# Reading a nanobody interface, one mutant at a time

The target is a thioredoxin family protein from Archaea, and the binder is a nanobody of 114 residues. Everything below, structures and binding outcomes alike, is presumably a reasonable guess from a structure prediction model; none of it is measured.

Target sequence: MPHVIEVFTAGCPLCRSTLGMVEIGKCASCLLIERDLAKPDVRVHRLARKYGIRAAPTIVVDGKIKVEGKPDFLWMCGDDFYARLEREFPLHPSRKALDQPESDLEL

Starting binder sequence: QVQLQESGGGLVQAGGSLRLSCAASGSDVSDAIMGWYRQAPGKQREFVAISVEEATNSAGSVKGRFTISRDNAKNTVYLQMNSLEPEDTAVYYCNVDLDDVDYWGQGTQVTVSA

Folding the sequences together gives this model.
């Protein structure tokens, strides 16, 4: 299954390094898209607000995963890797404690 | 809710070309992930091509022969299929992923004769 990998950048060395690392590690069928925050692109800035982008580089995968900063791990191809990313770096952190509707949150 | 209407399938000789179309209605799909998949008899559905805005990619088996494109003014995604081979014979499905909801077309048959 192809993944859509968006890397939000601001023209920094870490941004270029992150793009290169992801390009090497991703599956051949995956899309890597640079989202350059330095450009006056309405689409890029709308997405940045939608995803709550507050640092560059930031990697967003399939609109479900958000990794802030250059990862300290290698980017890989495979379902297990993306399942781990979704577990460890959810774009919207889980609110699992809210499945108890009128009890205090267990955080 | 998005409705997808596929067209352009048919019978073609090897080496020929076809263009598939998938028109979306019900919502603007300019922000959607759009793609093409195919399923040959007795096989699992496989990825063919994907588009996000102007960025595209395709499966290795069709790279260089198939091109995905989109026309946001017509809310439509296309698959240009060149240098067709008998192994390309399948039902081709349009896929639209809008706001994490997957929509699928009914499929269009492409048959490539030797």
């Amino acid at each position: 299954m192809p993944h859509v990998i968006e890397v939000f950048t601001a023209g920094c060395p870490l941004c270029r390094s992150t793009l290169g690392m992801v390009e090497i590690g991703k599956c051949a069928s995956c899309l890597l898209i640079e989202r350059d925050l330095a450009k006056p692109d309405v689409r890029v800035h709308r997405l940045a607000r939608k995803y709550g982008i507050r640092a560059a580089p930031t990697i967003v995968v399939d609109g479900k995963i958000k990794v802030e900063g250059k990862p300290d791990f290698l980017w890989m191809c495979g379902d297990d890797f993306y399942a781990r990313l979704e577990r460890e770096f959810p774009l919207h952190p889980s609110r699992k404690a809210l499945d108890q509707p009128e009890s205090d949150l267990e955080l | 809710q998005v409705q997808l209407q596929e067209s352009g399938g048919g019978l073609v000789q090897a080496g020929g070309s076809l263009r598939l179309s998938c028109a979306a209605s019900g919502s603007d799909v300019s922000d959607a992930i759009m793609g093409w998949y195919r399923q040959a008899p007795g096989k699992q559905r496989e990825f063919v091509a994907i588009s996000v805005e102007e960025a595209t990619n395709s499966a290795g088996s069709v790279k260089g022969r198939f091109t995905i494109s989109r026309d946001n003014a017509k809310n439509t995604v296309y698959l240009q299929m060149n240098s067709l081979e008998p192994e390309d014979t399948a039902v081709y499905y349009c896929n639209v992923d809008l706001d994490d909801v997957d929509y699928w077309g009914q499929g269009t048959q492409v048959t490539v004769s030797a």

Residues are numbered sequentially along each chain, not by an antibody scheme.

The starting design rests mainly on its second binding loop, CDR2. There, Val52 and Ala55 pack against the target's strand residues Leu31 and Ile33, and Val52 also reaches Val4. Asn57 hydrogen-bonds to the backbone of the target's loop at Ala28, Ser29 and Cys30. Glu53 forms salt bridges with the target's Arg35 and Arg43. From CDR1, Asp31 pairs with Arg43 and Arg46, while Ile33 packs on Val4. Two framework residues complete the contact: Tyr37 against Met1, and Phe47 against Pro2 and Ser29.

Each mutant is compared with the running best, which at first is this starting design. A mutant predicted to be better takes its place; otherwise the running best stays.

## 1. Ile50Ser with Glu53Asp

Is there any binding benefit from swapping Ile50 to Ser and Glu53 to Asp, both in CDR2? None is predicted; the pair is a large liability. In the running best, Ile50 lightly touches the target's Pro2, Val4 and Leu31, while Glu53 pairs with Arg35 and Arg43. The mutant's pose is too uncertain to show what replaces those contacts. Serine offers less greasy surface and aspartate a shorter acidic arm, so either swap could plausibly hurt, and the pair cannot say which does. The starting design remains the running best.

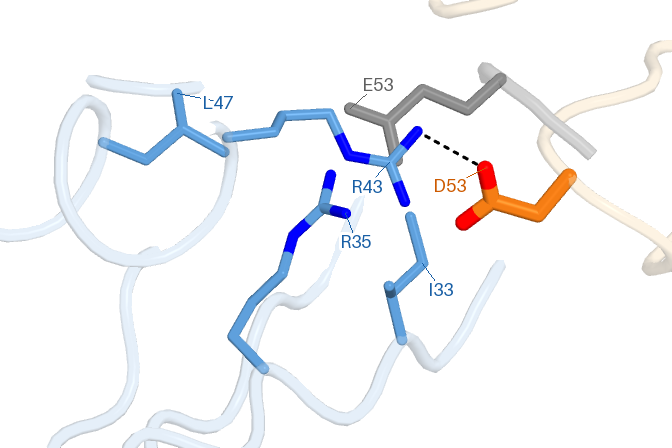
Close-up of Glu53Asp, with the old side chain in gray, the new one in orange and the target's Ile33, Arg35, Arg43 and Leu47 in blue. Dashes in these pictures mark polar contacts in a single prediction; a bond that most other predictions lack is treated as absent in the text.

## 2. Asp31Glu

What would you expect Asp31Glu, in CDR1, to do to the strength of binding, if anything? Probably nothing, by the prediction. Asp31 packs on the target's Arg43 and forms salt bridges with Arg43 and Arg46, and Glu31 does exactly the same. The likely reason is that the negative charge is kept, and this helix of the target offers two arginines to meet it. The running best is unchanged.

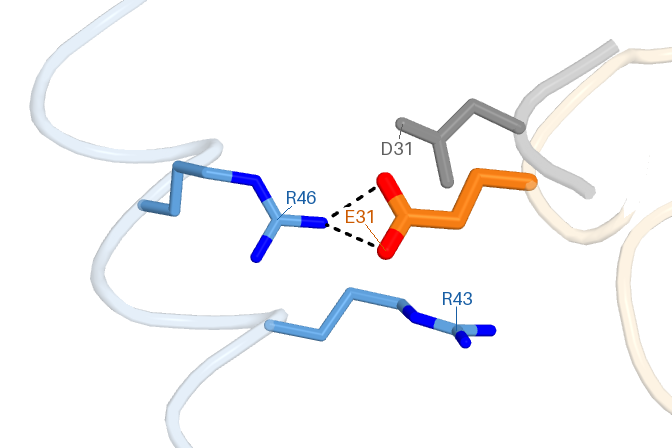
Close-up of Asp31Glu, with the target's Arg43 and Arg46.

## 3. Ser51Tyr with Asp100Asn

Where does the mutant carrying Ser51Tyr in CDR2 and Asp100Asn in CDR3 land relative to the running best? Far below it, according to the model. Ser51 has no steady contact with the target, and Asp100 only grazes the target's Asp62. No trustworthy pose emerges for the mutant, so its new contacts are unknown. One possibility is that bulky Tyr51 is hard to fit where a small serine sat, but the two swaps are not separated here. The running best stays.

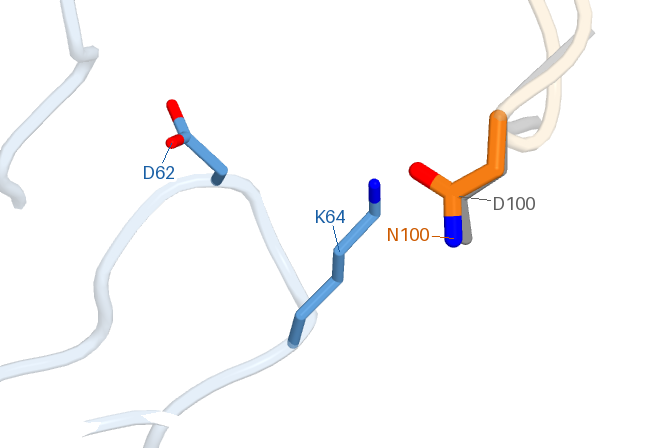
Close-up of Asp100Asn, with the mutant laid onto the earlier design's pose, beside the target's Asp62 and Lys64.

## 4. Asn57Gly

Assume Asn57Gly is introduced in CDR2. Is binding to the target predicted to drop? Yes, and by a lot. Asn57 hydrogen-bonds to the backbone of the target's Ala28, Ser29 and Cys30 and packs on Ser29. Glycine has no side chain with which to do either, which probably accounts for the loss, although the mutant's own pose is not reliable. The running best keeps its asparagine.

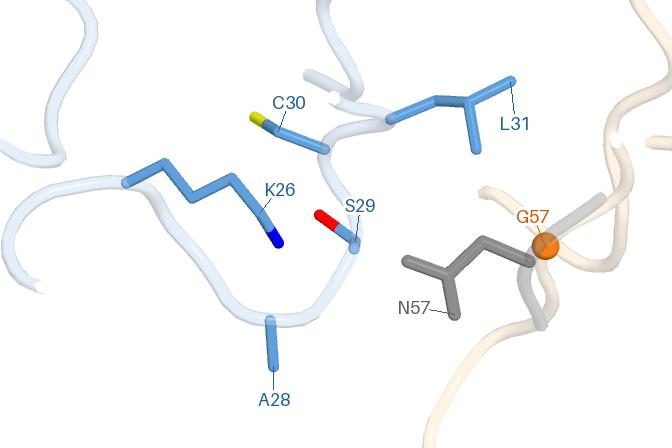
Close-up of Asn57Gly, with the target's Lys26, Ala28, Ser29, Cys30 and Leu31.

## 5. Val52Met with Thr56Gly

Would you expect Val52Met and Thr56Gly, both in CDR2, to destabilise the binder–target complex? Yes, the complex is predicted to be strongly destabilised. Val52 packs on the target's Val4, Leu31 and Ile33, and Thr56 makes slight contact with Leu31. Methionine is still greasy, so lost hydrophobicity is not an obvious culprit at position 52. With no dependable pose and two swaps at once, the cause stays open. The running best stands.

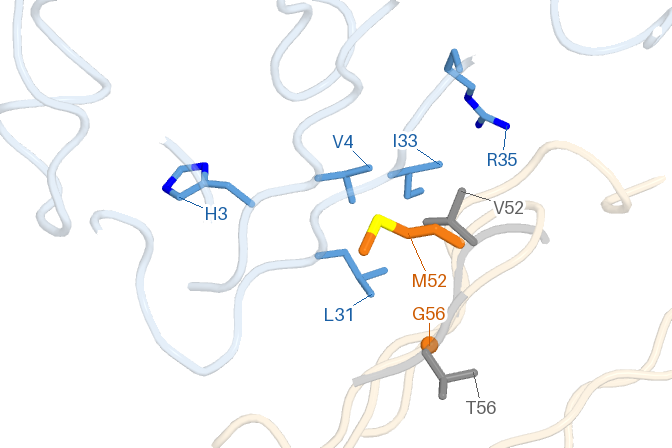
Close-up of Val52Met and Thr56Gly, with the mutant laid onto the earlier design's pose, beside the target's His3, Val4, Leu31, Ile33 and Arg35.

## 6. Ala55Leu with Asp99Gly

Is the mutant with Ala55Leu in CDR2 and Asp99Gly in CDR3 affinity-enhancing, affinity-reducing or neutral toward the target? Affinity-reducing, the model predicts. Ala55 packs on the target's Leu31 and Ile33, and Asp99 brushes Lys50. Leucine adds greasy bulk beside a greasy patch, while glycine removes an acid near a lysine. The second change might cost something, but the model settles on no clear pose and the swaps are not separated. The running best is kept.

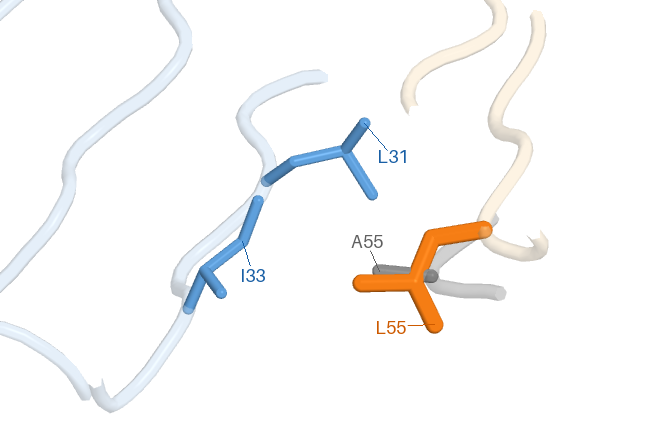
Close-up of Ala55Leu, with the target's Leu31 and Ile33.

## 7. Asp31Trp with Thr56Phe

Is there any binding benefit from Asp31Trp in CDR1 together with Thr56Phe in CDR2? None is predicted; the pair is a liability. Asp31 starts with its salt bridges to the target's Arg43 and Arg46, and Thr56 with a light touch on Leu31. Tryptophan cannot supply the negative charge, which may contribute, but the two large aromatic rings arrive together and the mutant's pose is unclear. The running best does not change.

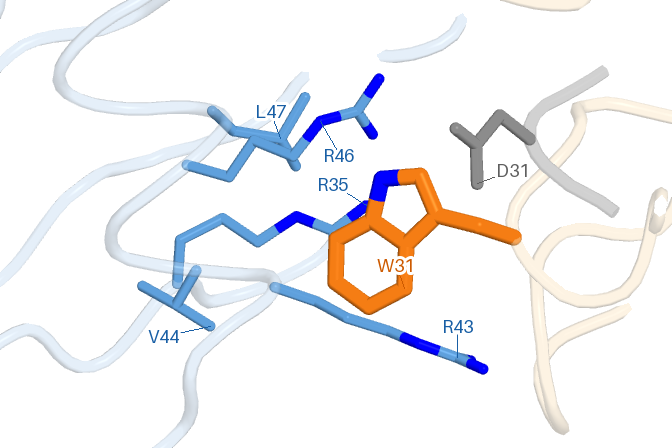
Close-up of Asp31Trp, with the target's Arg35, Arg43, Val44, Arg46 and Leu47.

## 8. Ser51Phe

What would you expect Ser51Phe, alone in CDR2, to do to the strength of binding, if anything? Probably weaken it greatly, by the prediction. Ser51 has no steady contact with the target, so no direct interaction is being given up. The mutant's pose is again unreliable. A reasonable inference is that a large ring does not fit where serine sits, perhaps upsetting the loop itself. The same idea would suit Ser51Tyr in the third mutant. Serine stays in the running best.

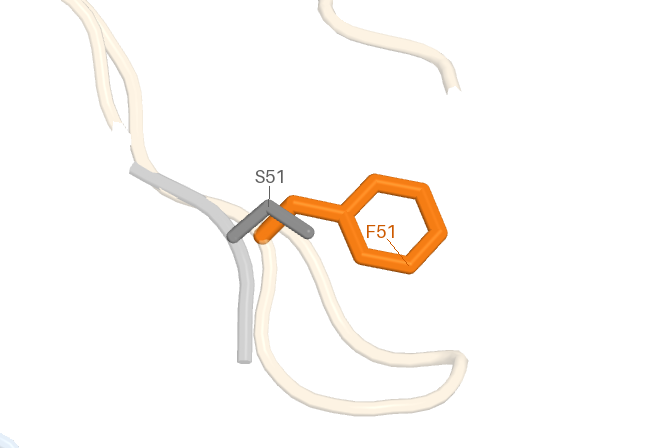
Close-up of Ser51Phe, where no target residue is close enough to be drawn.

## 9. Ala55Tyr

Where does the Ala55Tyr mutant land relative to the running best? Above it, the model predicts. Ala55, in CDR2, packs on the target's strand residues Leu31 and Ile33, and Tyr55 packs on the same two. The partners do not change, but the side chain facing them does: tyrosine's broad ring probably covers more of this greasy patch than alanine's single methyl. This mutant becomes the running best, so Tyr55 is carried forward.

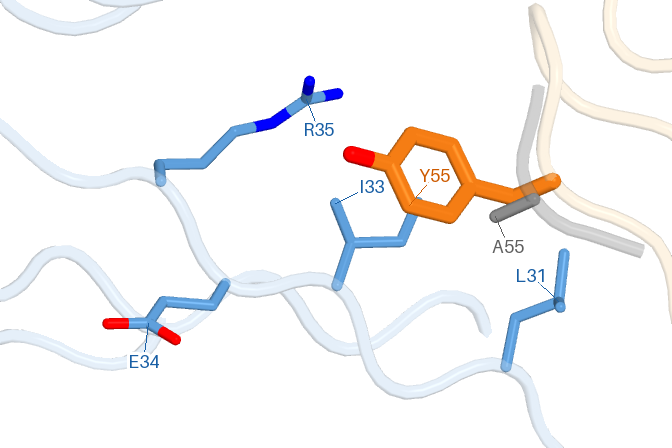
Close-up of Ala55Tyr, with the target's Leu31, Ile33, Glu34 and Arg35.

## 10. Val52Tyr with Asp97Tyr

Assume Val52Tyr in CDR2 and Asp97Tyr in CDR3 are introduced. Is binding to the target predicted to drop? No, it is predicted to rise, and by a large margin. Val52 packs on the target's Val4, Leu31 and Ile33; Tyr52 keeps Val4 and Ile33 but gives up Leu31. Asp97 has no steady contact, whereas Tyr97 packs on the target's Asp62. Replacing an acid near another acid with a neutral ring is plausibly helpful, though the pair does not show how the gain divides. Both tyrosines enter the running best.

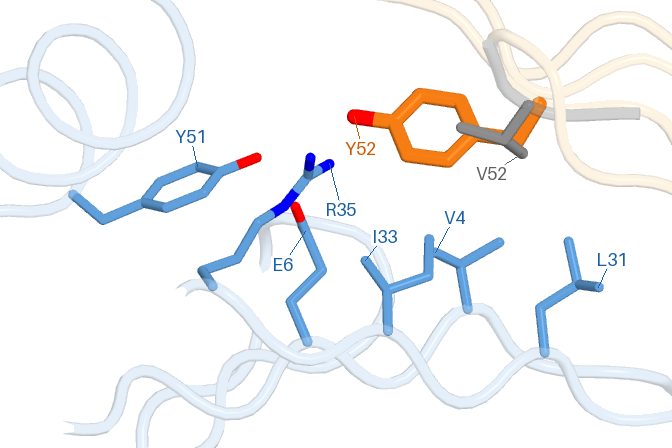
Close-up of Val52Tyr, with the target's Val4, Glu6, Leu31, Ile33, Arg35 and Tyr51.

## 11. Asn57Lys

Would you expect Asn57Lys to destabilise the binder–target complex? Yes, strongly, according to the prediction. Asn57 still holds the backbone of the target's Ala28, Ser29 and Cys30 through hydrogen bonds. Lys57 loses all of them. It packs on Ser29 and gains Leu31, but its positive charge also sits close to the target's Lys26. Lost hydrogen bonds and like-charge repulsion together probably outweigh the extra packing. The running best keeps Asn57.

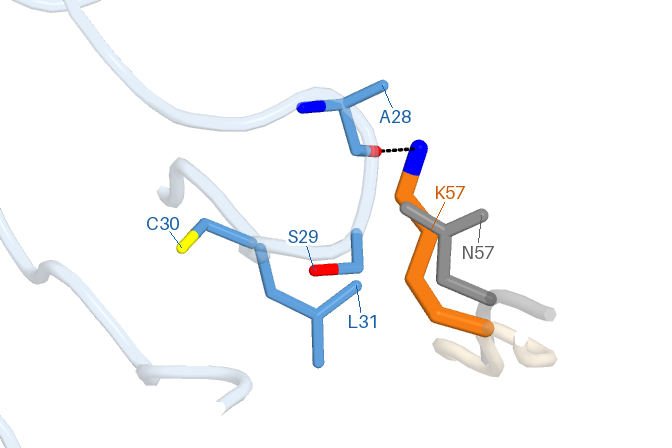
Close-up of Asn57Lys, with the target's Ala28, Ser29, Cys30 and Leu31.

## 12. Glu54Asp

Is Glu54Asp, in CDR2, affinity-enhancing, affinity-reducing or neutral toward the target? Affinity-reducing, the model predicts. Yet the contacts seem to improve: Glu54 has no steady partner, while Asp54 forms a salt bridge with the target's Arg43, and the neighbouring Asn57 gains packing on Leu31. Nothing in these contacts explains the result, a useful reminder that an added salt bridge does not guarantee a better prediction. The running best is unchanged.

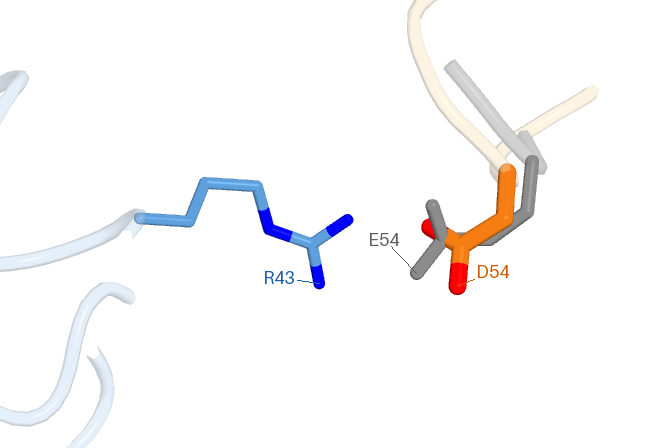
Close-up of Glu54Asp, with the target's Arg43.

## 13. Ile33Gln

Is there any binding benefit from Ile33Gln in CDR1? Yes, a benefit is predicted. Ile33 packs on the target's Val4. Gln33 keeps that packing and adds a hydrogen bond to Asp62, a polar partner isoleucine cannot use, and this is the likely source of the gain. There are small costs elsewhere: the binder's Tyr37 no longer packs on Pro2, and its Asp100 now lies near the target's Glu86, acid beside acid. The mutant becomes the running best, now carrying Gln33, Tyr52, Tyr55 and Tyr97.

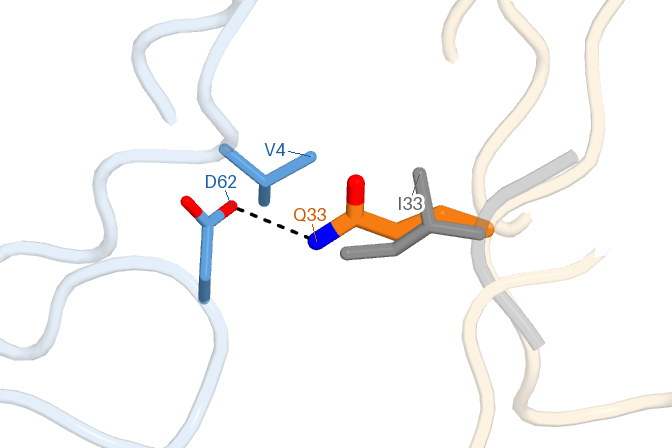
Close-up of Ile33Gln, with the target's Val4 and Asp62.

## 14. Tyr52Arg

What would you expect Tyr52Arg to do to the strength of binding, if anything? Probably nothing, by the prediction. Tyr52 packs on the target's Val4 and Ile33, and Arg52 still does. The arginine adds a salt bridge with the target's Glu6 and a hydrogen bond to its Tyr51, but also comes close to Arg35, a like charge. These gains and costs may roughly cancel. Elsewhere, the binder's Asp99 gains a salt bridge with Lys50, and Asp100 is no longer near Glu86. The running best keeps Tyr52.

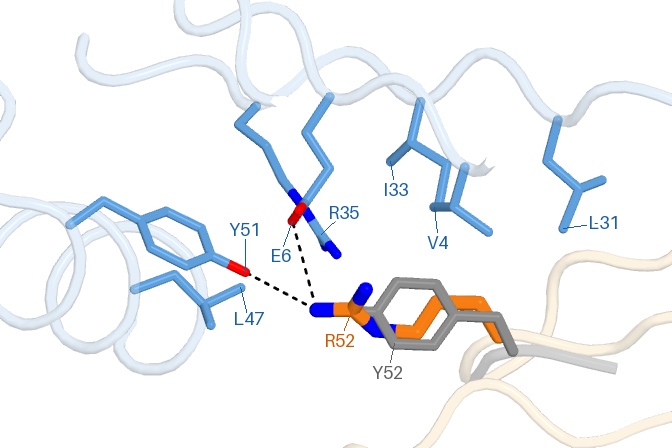
Close-up of Tyr52Arg, with the target's Val4, Glu6, Leu31, Ile33, Arg35, Leu47 and Tyr51.

## 15. Tyr52Phe with Asn57Asp

Where does the mutant with Tyr52Phe and Asn57Asp, both in CDR2, land relative to the running best? Far below it, the model predicts. Tyr52 packs on the target's Val4 and Ile33, and Asn57 holds the backbone at Ala28, Ser29 and Cys30. No reliable pose shows what the mutant does instead. Phenylalanine keeps the ring, whereas aspartate brings a charge to a spot where neutral asparagine fits well, so position 57 is the likelier source of trouble, though this pair cannot prove it. The running best stays.

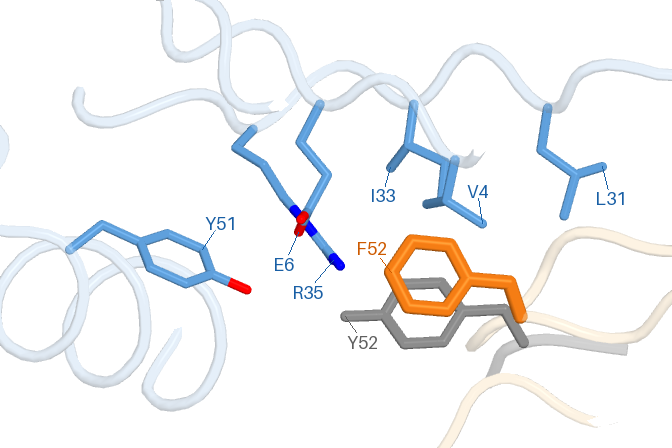
Close-up of Tyr52Phe, with the mutant laid onto the earlier design's pose, beside the target's Val4, Glu6, Leu31, Ile33, Arg35 and Tyr51.

## 16. Asn57Thr

Assume Asn57Thr is introduced. Is binding to the target predicted to drop? Yes, by a large margin. Thr57 keeps the hydrogen bond to the backbone of Ser29 and the packing there, and adds Leu31, but loses the bonds to Ala28 and Cys30. The binder's Gln33 also loses its hydrogen bond to Asp62, and Ile50 its packing on Leu31, while Asp100 moves clear of Glu86. Partial hydrogen bonding is probably not enough here. Asn57 remains in the running best.

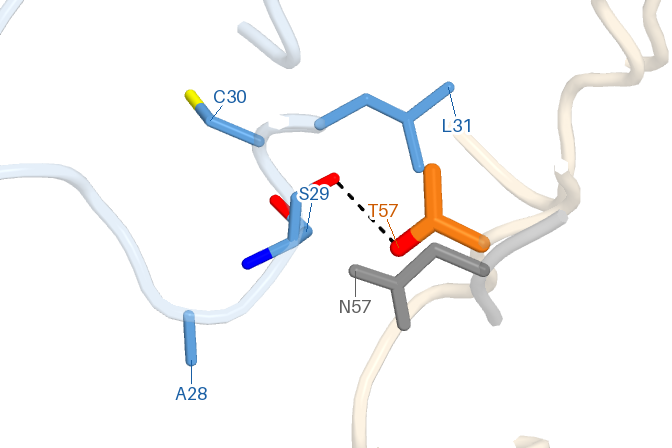
Close-up of Asn57Thr, with the target's Ala28, Ser29, Cys30 and Leu31.

## 17. Asp31Ile

Would you expect Asp31Ile, in CDR1, to destabilise the binder–target complex? No, its stability is predicted to stay about the same. In the running best, Asp31 no longer has the salt bridges seen in the starting design; it only skims the target's Arg46. Ile31 makes no steady contact at all. With so little to lose, a swap from charged to greasy probably matters little. The running best keeps Asp31.

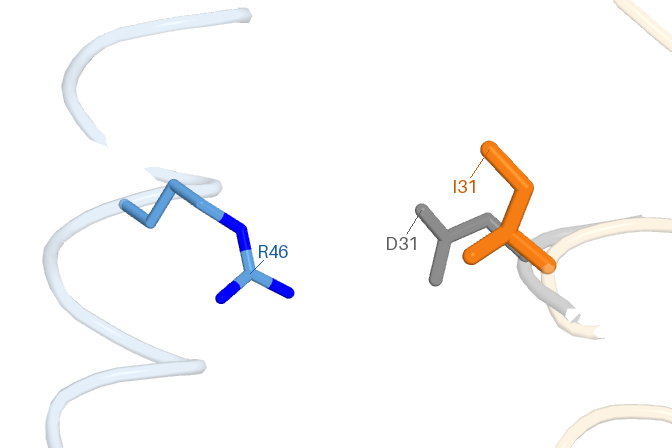
Close-up of Asp31Ile, with the target's Arg46.

## 18. Gln33Ala with Tyr55Leu

Is the mutant with Gln33Ala in CDR1 and Tyr55Leu in CDR2 affinity-enhancing, affinity-reducing or neutral toward the target? Strongly affinity-reducing, by the prediction. Gln33 packs on the target's Val4 and hydrogen-bonds to Asp62; Tyr55 packs on Leu31 and Ile33. Alanine cannot make that side-chain hydrogen bond, and leucine has no aromatic ring, so both swaps may contribute. The pose is uncertain and the shares are unknown. The running best stays as it is.

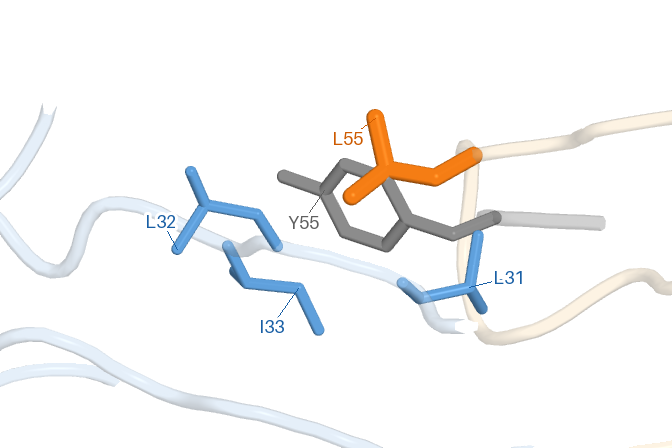
Close-up of Tyr55Leu, with the target's Leu31, Leu32 and Ile33.

## The overall best

The best design is the Ile33Gln mutant, which also carries Val52Tyr, Ala55Tyr and Asp97Tyr. It is predicted to bind far better than the starting design, and the model is confident of its interface. Whether it really binds is unknown.

Final binder sequence: QVQLQESGGGLVQAGGSLRLSCAASGSDVSDAQMGWYRQAPGKQREFVAISYEEYTNSAGSVKGRFTISRDNAKNTVYLQMNSLEPEDTAVYYCNVYLDDVDYWGQGTQVTVSA

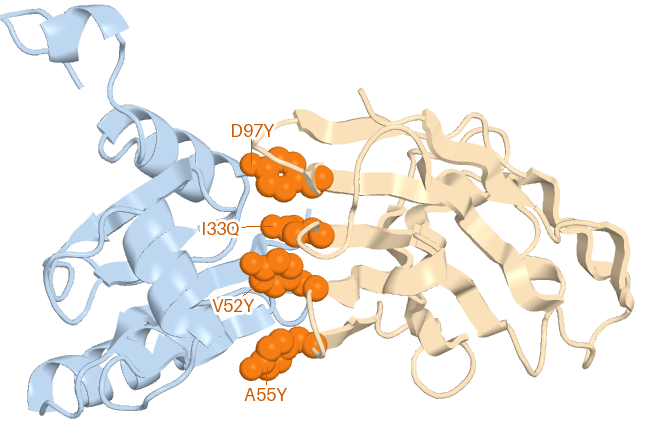
The whole final complex, with the target in pale blue, the binder in pale orange and the side chains that differ from the start as orange spheres.

## What this target wants from a binder

The predictions favor an asparagine at position 57 above all. Gly, Lys and Thr each fare far worse there alone, and Asp does so alongside another swap. The target's loop at Ala28, Ser29 and Cys30 seems to want a neutral side chain that can hydrogen-bond to all three backbones.

Next to it, the greasy strand patch of Leu31 and Ile33 favors a broad aromatic at position 55. Tyr beats Ala on its own; Leu appears only in losing pairs, so the case against it is weaker. Position 52 is more tolerant. Tyr arrives there in a greatly improved pair, but Arg is predicted to do as well, so the ring itself may not be essential. Tyr97, from that same pair, packs on the target's Asp62, where a neutral side chain looks more suitable than another acid.

Position 33 favors a side chain that reaches Val4 and also hydrogen-bonds to Asp62, as Gln does. Acids at 53 and 54 suit the target's Arg35 and Arg43, and both glutamates are worth keeping: Glu54Asp alone is predicted to be worse, for reasons the contacts leave unclear, while Glu53Asp is tried only with Ile50Ser. Position 31 is forgiving: Glu matches Asp early on, and Ile matches it later, once its salt bridges are gone.

What to avoid, on these predictions, is a large aromatic at position 51, where Phe alone is very costly, and any swap at 57 that gives up its hydrogen bonds. Asp100, near the target's Glu86, remains an open question, since its only swap comes paired with Ser51Tyr.